The site in question, on a PTS EIIB type-1 domain-containing protein from Gammaproteobacteria, posed a mixed chemical problem. It offered a strand with backbone groups available for hydrogen bonding, a patch of hydrophobic side chains, and charges of both signs nearby. The starting binder, a 69-residue miniprotein, met it with a short strand and two helices.

Target sequence: MVSLKSFLHHVTRPQPATTQTLTEEEREQIARLVADFGGQENIESVDACMTRLRVKVKELTRVDTEALQSEGALGVIILGQEVHAIFGKQSDALRKLLDERFRNA

Starting binder: QKEKNKLTVKEENLFQILIYFMYDFIYFLEKIFEKFEKSGGEISEEIIEEIIYFIKDQIEIISLILKNL

Predicted starting complex, target first:
């Protein structure tokens, strides 16, 4: 139902391709997360399940699991080269924000 | 040398992490059921491999949780 209202706005405003705009807080949060995983170059892929942000990394020694807990992760699981940060319901939203940052890099 | 599987956690969060582990399991079952329905009720090799991979991961995760109890 909400999409009908969105449709009307779309019609009255012929627009260039929509770019997702992050709040200042979201940009800062994502920048800290990238650093906590060892930097963008250290991140090979990002995925999420219901409660975990799952990040495959190149070098586990660059990952700061205590910093991830300070960002709100209840815990951090290391499974091989995958880092599972337990952010709960925020995990897919964080995955989407990380995907957007890597698409724009 | 292989990296060790590990759980970094504060003790007060262990119970919530166990609850989340169960939610992730239910979530996975829902996703597999959706794939099963889309394939017309056939169990493909892809679905079987996905289930096995998930179960192996879940075994490792619960082992790490139990070590912290």
């Amino acid at each position: 139902m909400v999409s009908l209202k969105s449709f009307l706005h779309h019609v009255t405003r012929p627009q260039p391709a929509t770019t997702q705009t992050l709040t200042e807080e979201e940009r800062e949060q994502i920048a800290r997360l990238v650093a906590d995983f060892g930097g963008q170059e250290n991140i090979e892929s990002v995925d999420a399940c219901m409660t975990r942000l799952r990040v495959k990394v190149k070098e586990l020694t660059r990952v700061d699991t205590e910093a991830l807990q300070s960002e709100g992760a209840l815990g951090v699981i290391i499974l091989g080269q995958e880092v599972h940060a337990i952010f709960g319901k925020q995990s897919d939203a964080l995955r989407k924000l990380l995907d957007e940052r890597f698409r724009n890099a | 040398q292989k990296e060790k599987n590990k759980l970094t956690v504060k003790e007060e969060n262990l119970f919530q992490i166990l609850i989340y582990f169960m939610y992730d399991f239910i979530y996975f079952l829902e996703k597999i059921f959706e794939k099963f329905e889309k394939s017309g009720g056939e169990i493909s090799e892809e679905i079987i491999e996905e289930i096995i991979y998930f179960i192996k991961d879940q075994i490792e995760i619960i082992s790490l949780i139990l070590k912290n109890l």

All structures and binding effects described here were computed, and only experiments could confirm them.

Initially, the binder's Lys6 and Thr8 paired through their backbones with the target's Ile78 and Val76. Its first helix ran from target Leu74 to the Cys49–Thr51 loop, and its second lay against target Ile77 and Leu79. Each variant was made from the working design, the best so far, and compared with it. Every mutation was in the binder.

The first variant changed lysine 4 to asparagine and aspartate 57 to glutamate, and predicted affinity increased. Lys4 had only grazed target Ile78, whereas Asn4 packed against target Leu60. On the second helix, Asp57 had scarcely reached target Leu79. Glu57, one methylene longer, packed on it and formed a salt bridge with target Arg52, although it also approached the like-charged Glu82. Either mutation could have contributed, and both entered the working design.

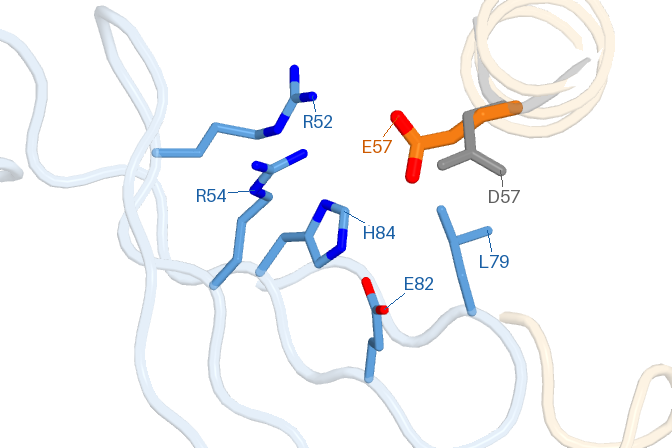
Aspartate 57 to glutamate near target Arg52, Arg54, Leu79, Glu82 and His84, with the old side chain gray, the new one orange and target residues blue. Here and below, any dashes link polar atoms that lie close in one sampled model; the text goes by what most predictions agree on, which may be fewer bonds.

Changing asparagine 13 to glutamine and aspartate 24 to glutamate gave a poorer predicted binder. Both sit on the first helix. Asn13 had packed on target Leu74 and hydrogen-bonded to its backbone, but Gln13 made only glancing contact. Glu24 preserved the hydrogen bonds of Asp24 to target Met50 and Thr51, yet lost the salt bridge to Arg52. The extra length probably misplaced one or both polar groups.

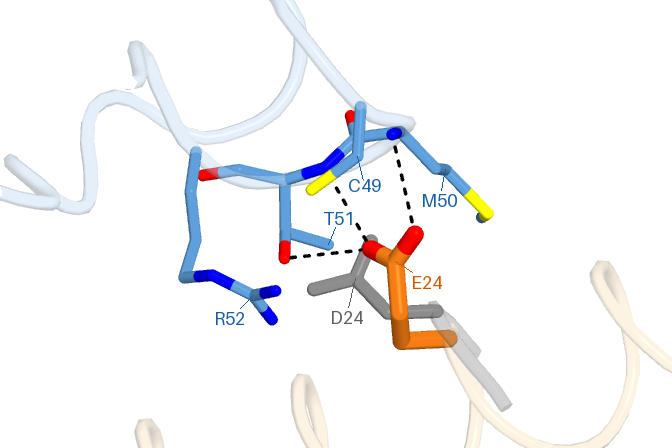
Aspartate 24 to glutamate beside target Cys49, Met50, Thr51 and Arg52.

Asparagine 4 to glutamate, with leucine 7 to alanine, was predicted to be harmful. Glu4 gave up the packing on target Leu60, while strand position 7 stayed at the fringe of target Val76 and Ile77. Binder Phe21 and Gln58 gained contacts with target Arg52, but the Glu57 salt bridge disappeared, as did packing by Thr8 and Val9. Such scattered changes suggested a shifted pose.

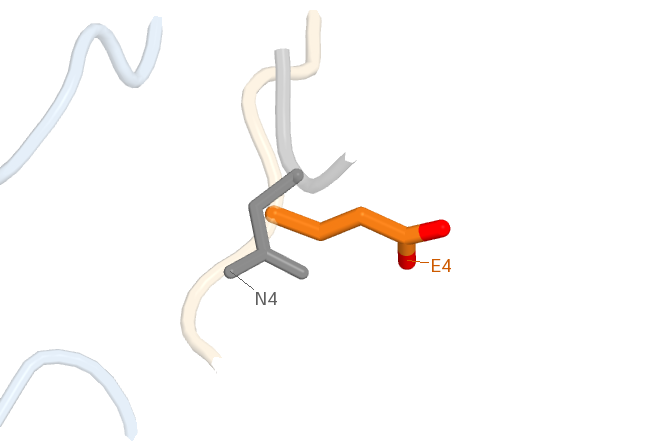
Asparagine 4 to glutamate, with the old binder laid onto the new pose and no target residue near enough to draw.

With tyrosine 20 to histidine and isoleucine 61 to valine, predicted affinity decreased. Tyr20, on the first helix, had covered target Thr51, Leu74, Ile86 and Gly88, and the smaller, more polar histidine missed Gly88. Val61, on the second helix, retained target Ile77 and Leu79. Binder Asn13 stopped packing on Leu74, though Glu57 gained a salt bridge to target Arg54. Thinner hydrophobic coverage was a plausible cause.

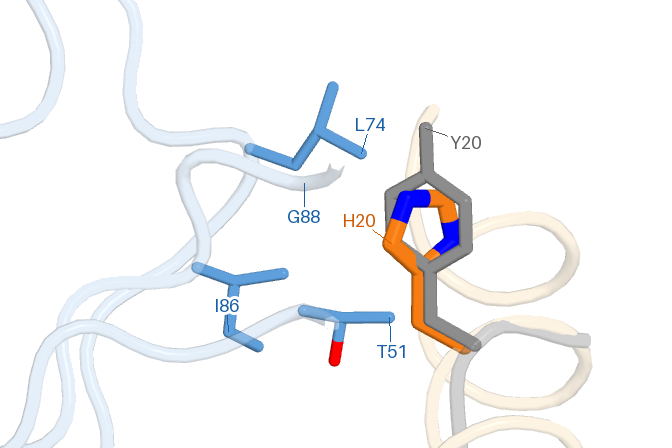
Tyrosine 20 to histidine among target Thr51, Leu74, Ile86 and Gly88.

The variant carrying lysine 6 to valine and glutamate 57 to arginine was a poorer predicted binder. Val6 kept the backbone pairing with target Ile78 but no longer packed on it. Arg57 traded the bridge to target Arg52 for one to Glu82 and a hydrogen bond to His84, while approaching the positive Arg54. Both it and binder Glu60 lost hold of target Leu79. The new polar contacts apparently did not repay these costs.

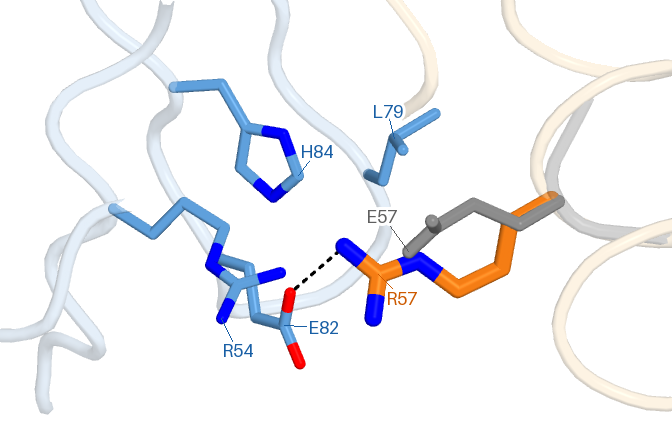
Glutamate 57 to arginine near target Arg54, Leu79, Glu82 and His84, with the old binder laid onto the new pose.

Predicted affinity fell on changing asparagine 5 to serine and tyrosine 20 to phenylalanine. Loop residue Asn5 had packed on target Leu79 and hydrogen-bonded to the Gly80 backbone, and serine did neither. Binder Asn4 bonded to Gly80 instead, leaving target Leu60. Phe20 kept all of tyrosine's packing partners, so the contacts pointed toward the loop, although the missing hydroxyl could also have mattered.

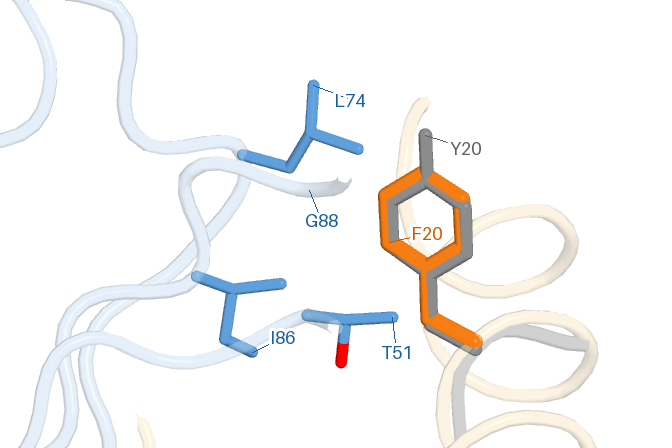
Tyrosine 20 to phenylalanine among target Thr51, Leu74, Ile86 and Gly88.

Asparagine 13 to tyrosine, together with leucine 64 to isoleucine, lowered predicted affinity. Tyr13 packed on target Leu74 without bonding to its backbone, hinting that bulk could not replace a well-placed amide. Ile64, on the second helix, only skimmed target Ile77 through Leu79, as leucine had, but nearby binder Ile61 lost its packing on Ile77.

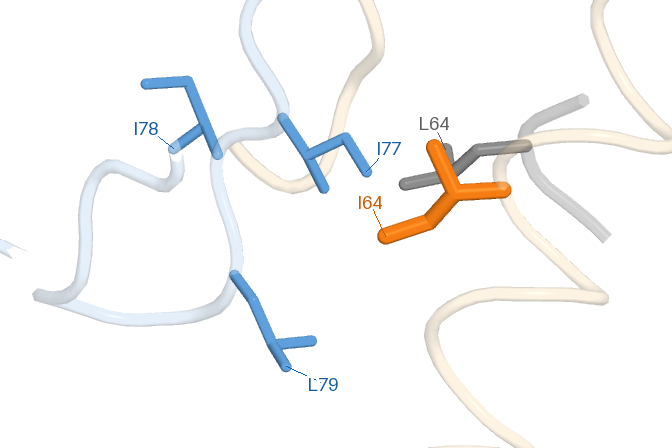
Leucine 64 to isoleucine beside target Ile77, Ile78 and Leu79.

Combining asparagine 13 to valine with glutamate 60 to leucine was predicted to be very harmful. The complex could not be modelled with confidence, so no new contacts could be interpreted. Valine lacks the amide that had bonded to target Leu74, and Glu60, on the second helix, had rested on target Leu79. Either replacement could have been responsible.

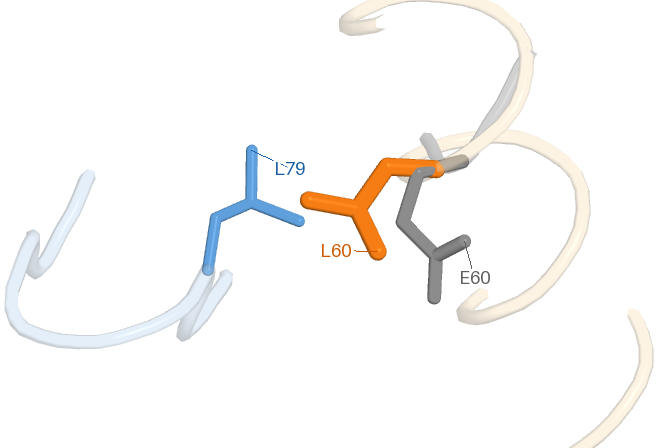
Glutamate 60 to leucine near target Leu79, with the variant laid onto the earlier design's pose.

Changing threonine 8 to valine and tyrosine 27 to aspartate gave a better predicted binder. Val8 preserved the strand pairing with target Val76 and the packing on Thr65. On the first helix, Asp27 touched target Met50, as tyrosine had. These unchanged contacts did not explain the gain. Valine's strand preference, or an extra acid facing a target with nearby arginines, might have helped. Both mutations joined the working design.

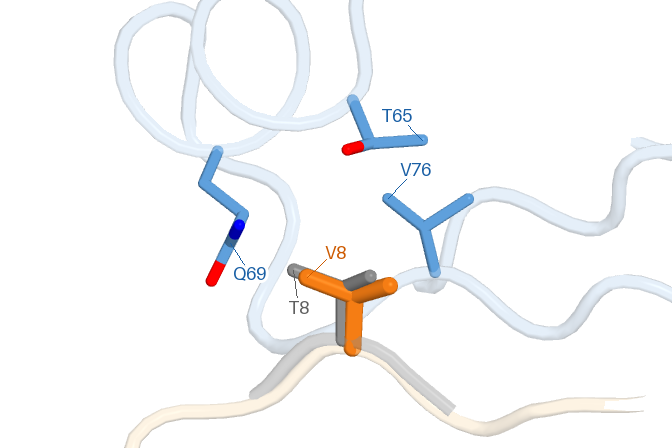
Threonine 8 to valine near target Thr65, Gln69 and Val76.

Predicted affinity dropped sharply with lysine 10 to serine and aspartate 24 to asparagine. Loop position 10 stayed marginal, near target Gln69. Asn24, similar in size to aspartate but neutral, lost the Arg52 salt bridge and the Thr51 hydrogen bonds, and hardly engaged the target loop. Binder Asn4 also left target Leu60, and binder Tyr53 lost a hydrogen bond to target Glu82. The missing carboxylate seemed the likeliest cause.

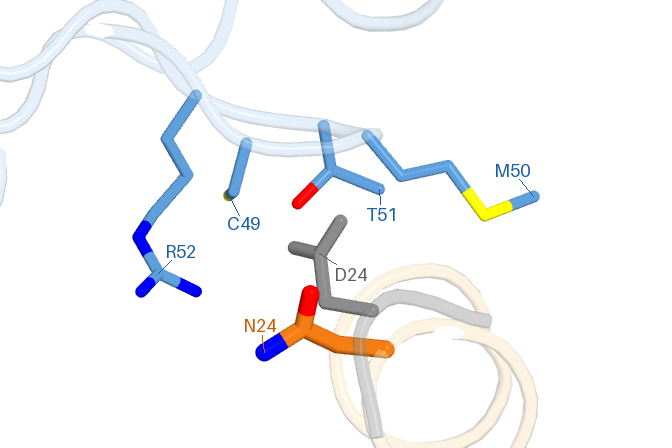
Aspartate 24 to asparagine beside target Cys49, Met50, Thr51 and Arg52.

Glutamate 60 to tyrosine, paired with leucine 64 to glutamine, made a much poorer predicted binder. Tyr60 still packed on target Leu79, but Gln64 had no lasting target contact, and binder Ile61 came off Leu79. Binder Tyr23 gained packing on target Met50. A bulky ring and a new polar group may have unseated the second helix from its hydrophobic patch.

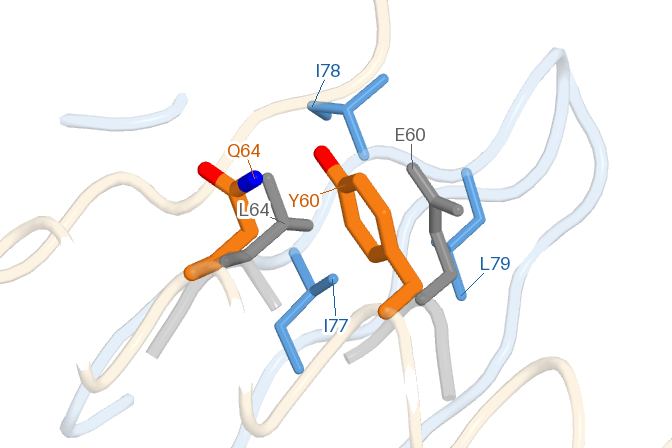
Glutamate 60 to tyrosine and leucine 64 to glutamine near target Ile77, Ile78 and Leu79.

Lysine 6 to tyrosine, with tyrosine 23 to methionine, was predicted to be harmless. Tyr6 maintained both backbone pairing and packing with target Ile78, as lysine had. Met23, on the first helix, packed on target Met50, which Tyr23 had only brushed, while binder Asn4 left target Leu60. With no clear gain, neither mutation was kept.

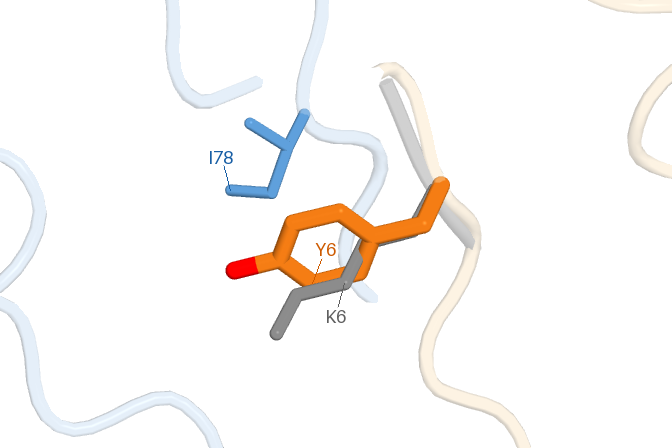
Lysine 6 to tyrosine beside target Ile78.

Changing valine 9 to glutamate and glutamate 60 to aspartate greatly decreased predicted affinity. Val9, just beyond the strand, had packed on target Gly75, which the charged replacement scarcely touched. The shortened Asp60 likewise fell away from target Leu79. Both mutations removed nonpolar contact and may have left a carboxylate poorly accommodated.

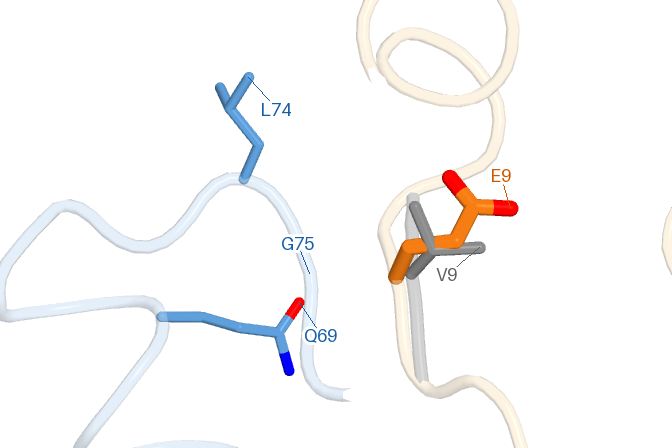
Valine 9 to glutamate near target Gln69, Leu74 and Gly75.

Asparagine 5 to tyrosine, alongside lysine 6 to tyrosine, left predicted affinity about the same. Tyr5 packed on target Leu79 and Gly80, and the backbone of binder Asn4 took over hydrogen bonding to Gly80. Tyr6 again held target Ile78, and binder Leu7 gained packing on Ile77. Binder Val9 and Glu60 lost their packing, so those contacts were apparently dispensable when others formed. The working design stayed unchanged.

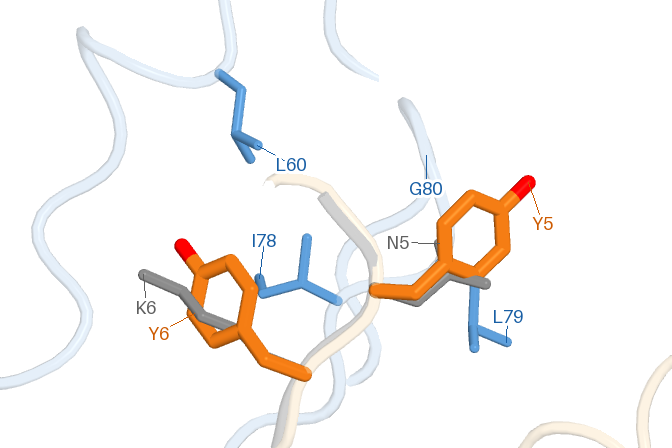
Asparagine 5 to tyrosine and lysine 6 to tyrosine near target Leu60, Ile78, Leu79 and Gly80.

Joining asparagine 5 to tyrosine with tyrosine 23 to methionine had little predicted effect. Tyr5 again covered target Leu79 and Gly80, binder Asn4 bonded to Gly80, and Met23 packed on target Met50. Unlike serine, tyrosine preserved the Leu79 packing at position 5, which may explain its tolerance. Neither mutation was carried forward.

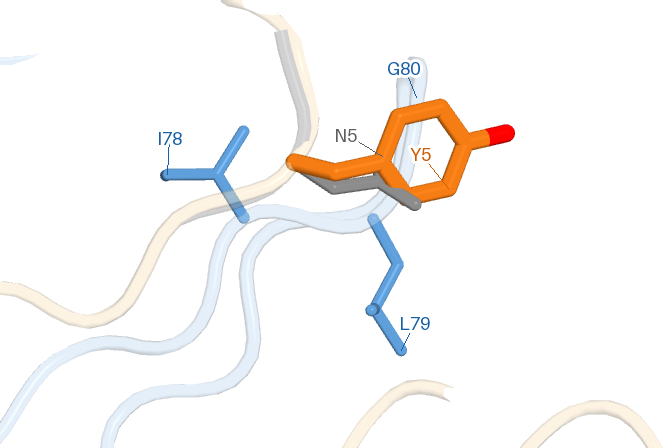
Asparagine 5 to tyrosine beside target Ile78, Leu79 and Gly80.

Asparagine 13 to aspartate, with aspartate 24 to glutamine, was predicted to be strongly harmful. Asp13 lost its hold on target Leu74, consistent with a need for a hydrogen-bond donor there. Gln24 hydrogen-bonded to target Thr51 and Arg52 but could not form a salt bridge. Binder Phe21 gained packing, while binder Tyr20, Tyr53 and Glu57 each lost a contact, suggesting a wider rearrangement.

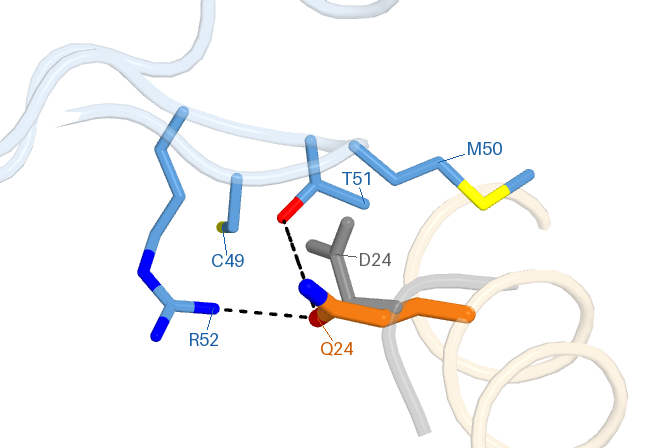
Aspartate 24 to glutamine beside target Cys49, Met50, Thr51 and Arg52.

Changing leucine 7 to glutamine and aspartate 27 to glutamate produced a far poorer predicted binder. Gln7 remained peripheral to target Val76 and Ile77. Glu27 added packing on target Cys49 and a hydrogen bond to the Met50 backbone, and binder Phe21 and Tyr23 also gained contacts. However, binder Val8 and Val9 lost their packing, and Tyr53 its hydrogen bond. Leu7 may have supported the strand despite touching the target so little.

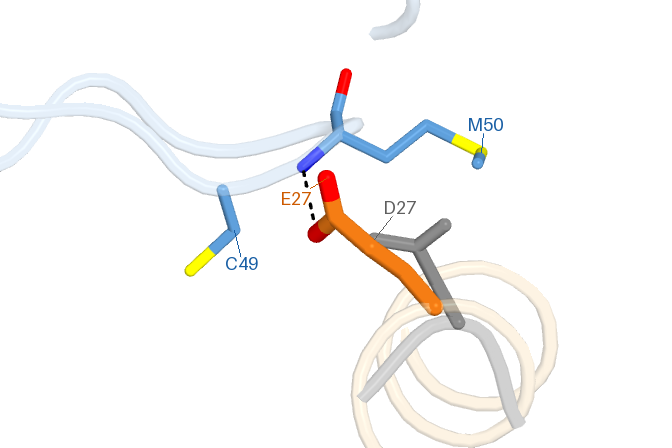
Aspartate 27 to glutamate beside target Cys49 and Met50.

The best design overall therefore carried lysine 4 to asparagine, threonine 8 to valine, tyrosine 27 to aspartate and aspartate 57 to glutamate. It was a far better predicted binder than the start, with a confidently modelled interface.

Final binder: QKENNKLVVKEENLFQILIYFMYDFIDFLEKIFEKFEKSGGEISEEIIEEIIYFIKEQIEIISLILKNL

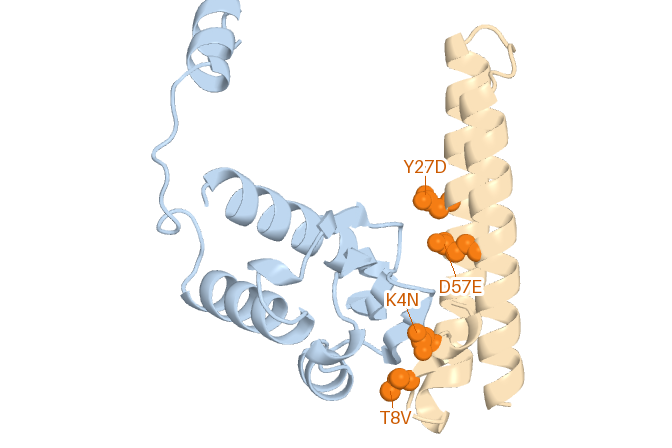
The final complex, with the target pale blue, the binder pale orange and the side chains that differ from the start as orange spheres.

Because mutations came in pairs, preferences at single positions remained inferences. The predictions favored a binder strand paired with target Ile78 and Val76, with a lysine or tyrosine at position 6 large enough to pack, and valines at 8 and 9. On the first helix, they favored Asn13 for the target's Leu74 backbone, Ile17 and Tyr20 for the surface around Leu74 and Ile86, and the short, charged Asp24 for Thr51 and Arg52. On the second, they favored Glu57 reaching Arg52, with Glu60 and Ile61 over the Ile77–Leu79 patch. Asn4 and Asp27 accompanied predicted gains, while binder positions 5 and 23 allowed some variation. The predictions argued against replacing Asn13, Asp24 or Glu60, even conservatively, against shrinking Tyr20 or reversing the charge at 57, and against polar side chains at binder positions 7, 9 and 64.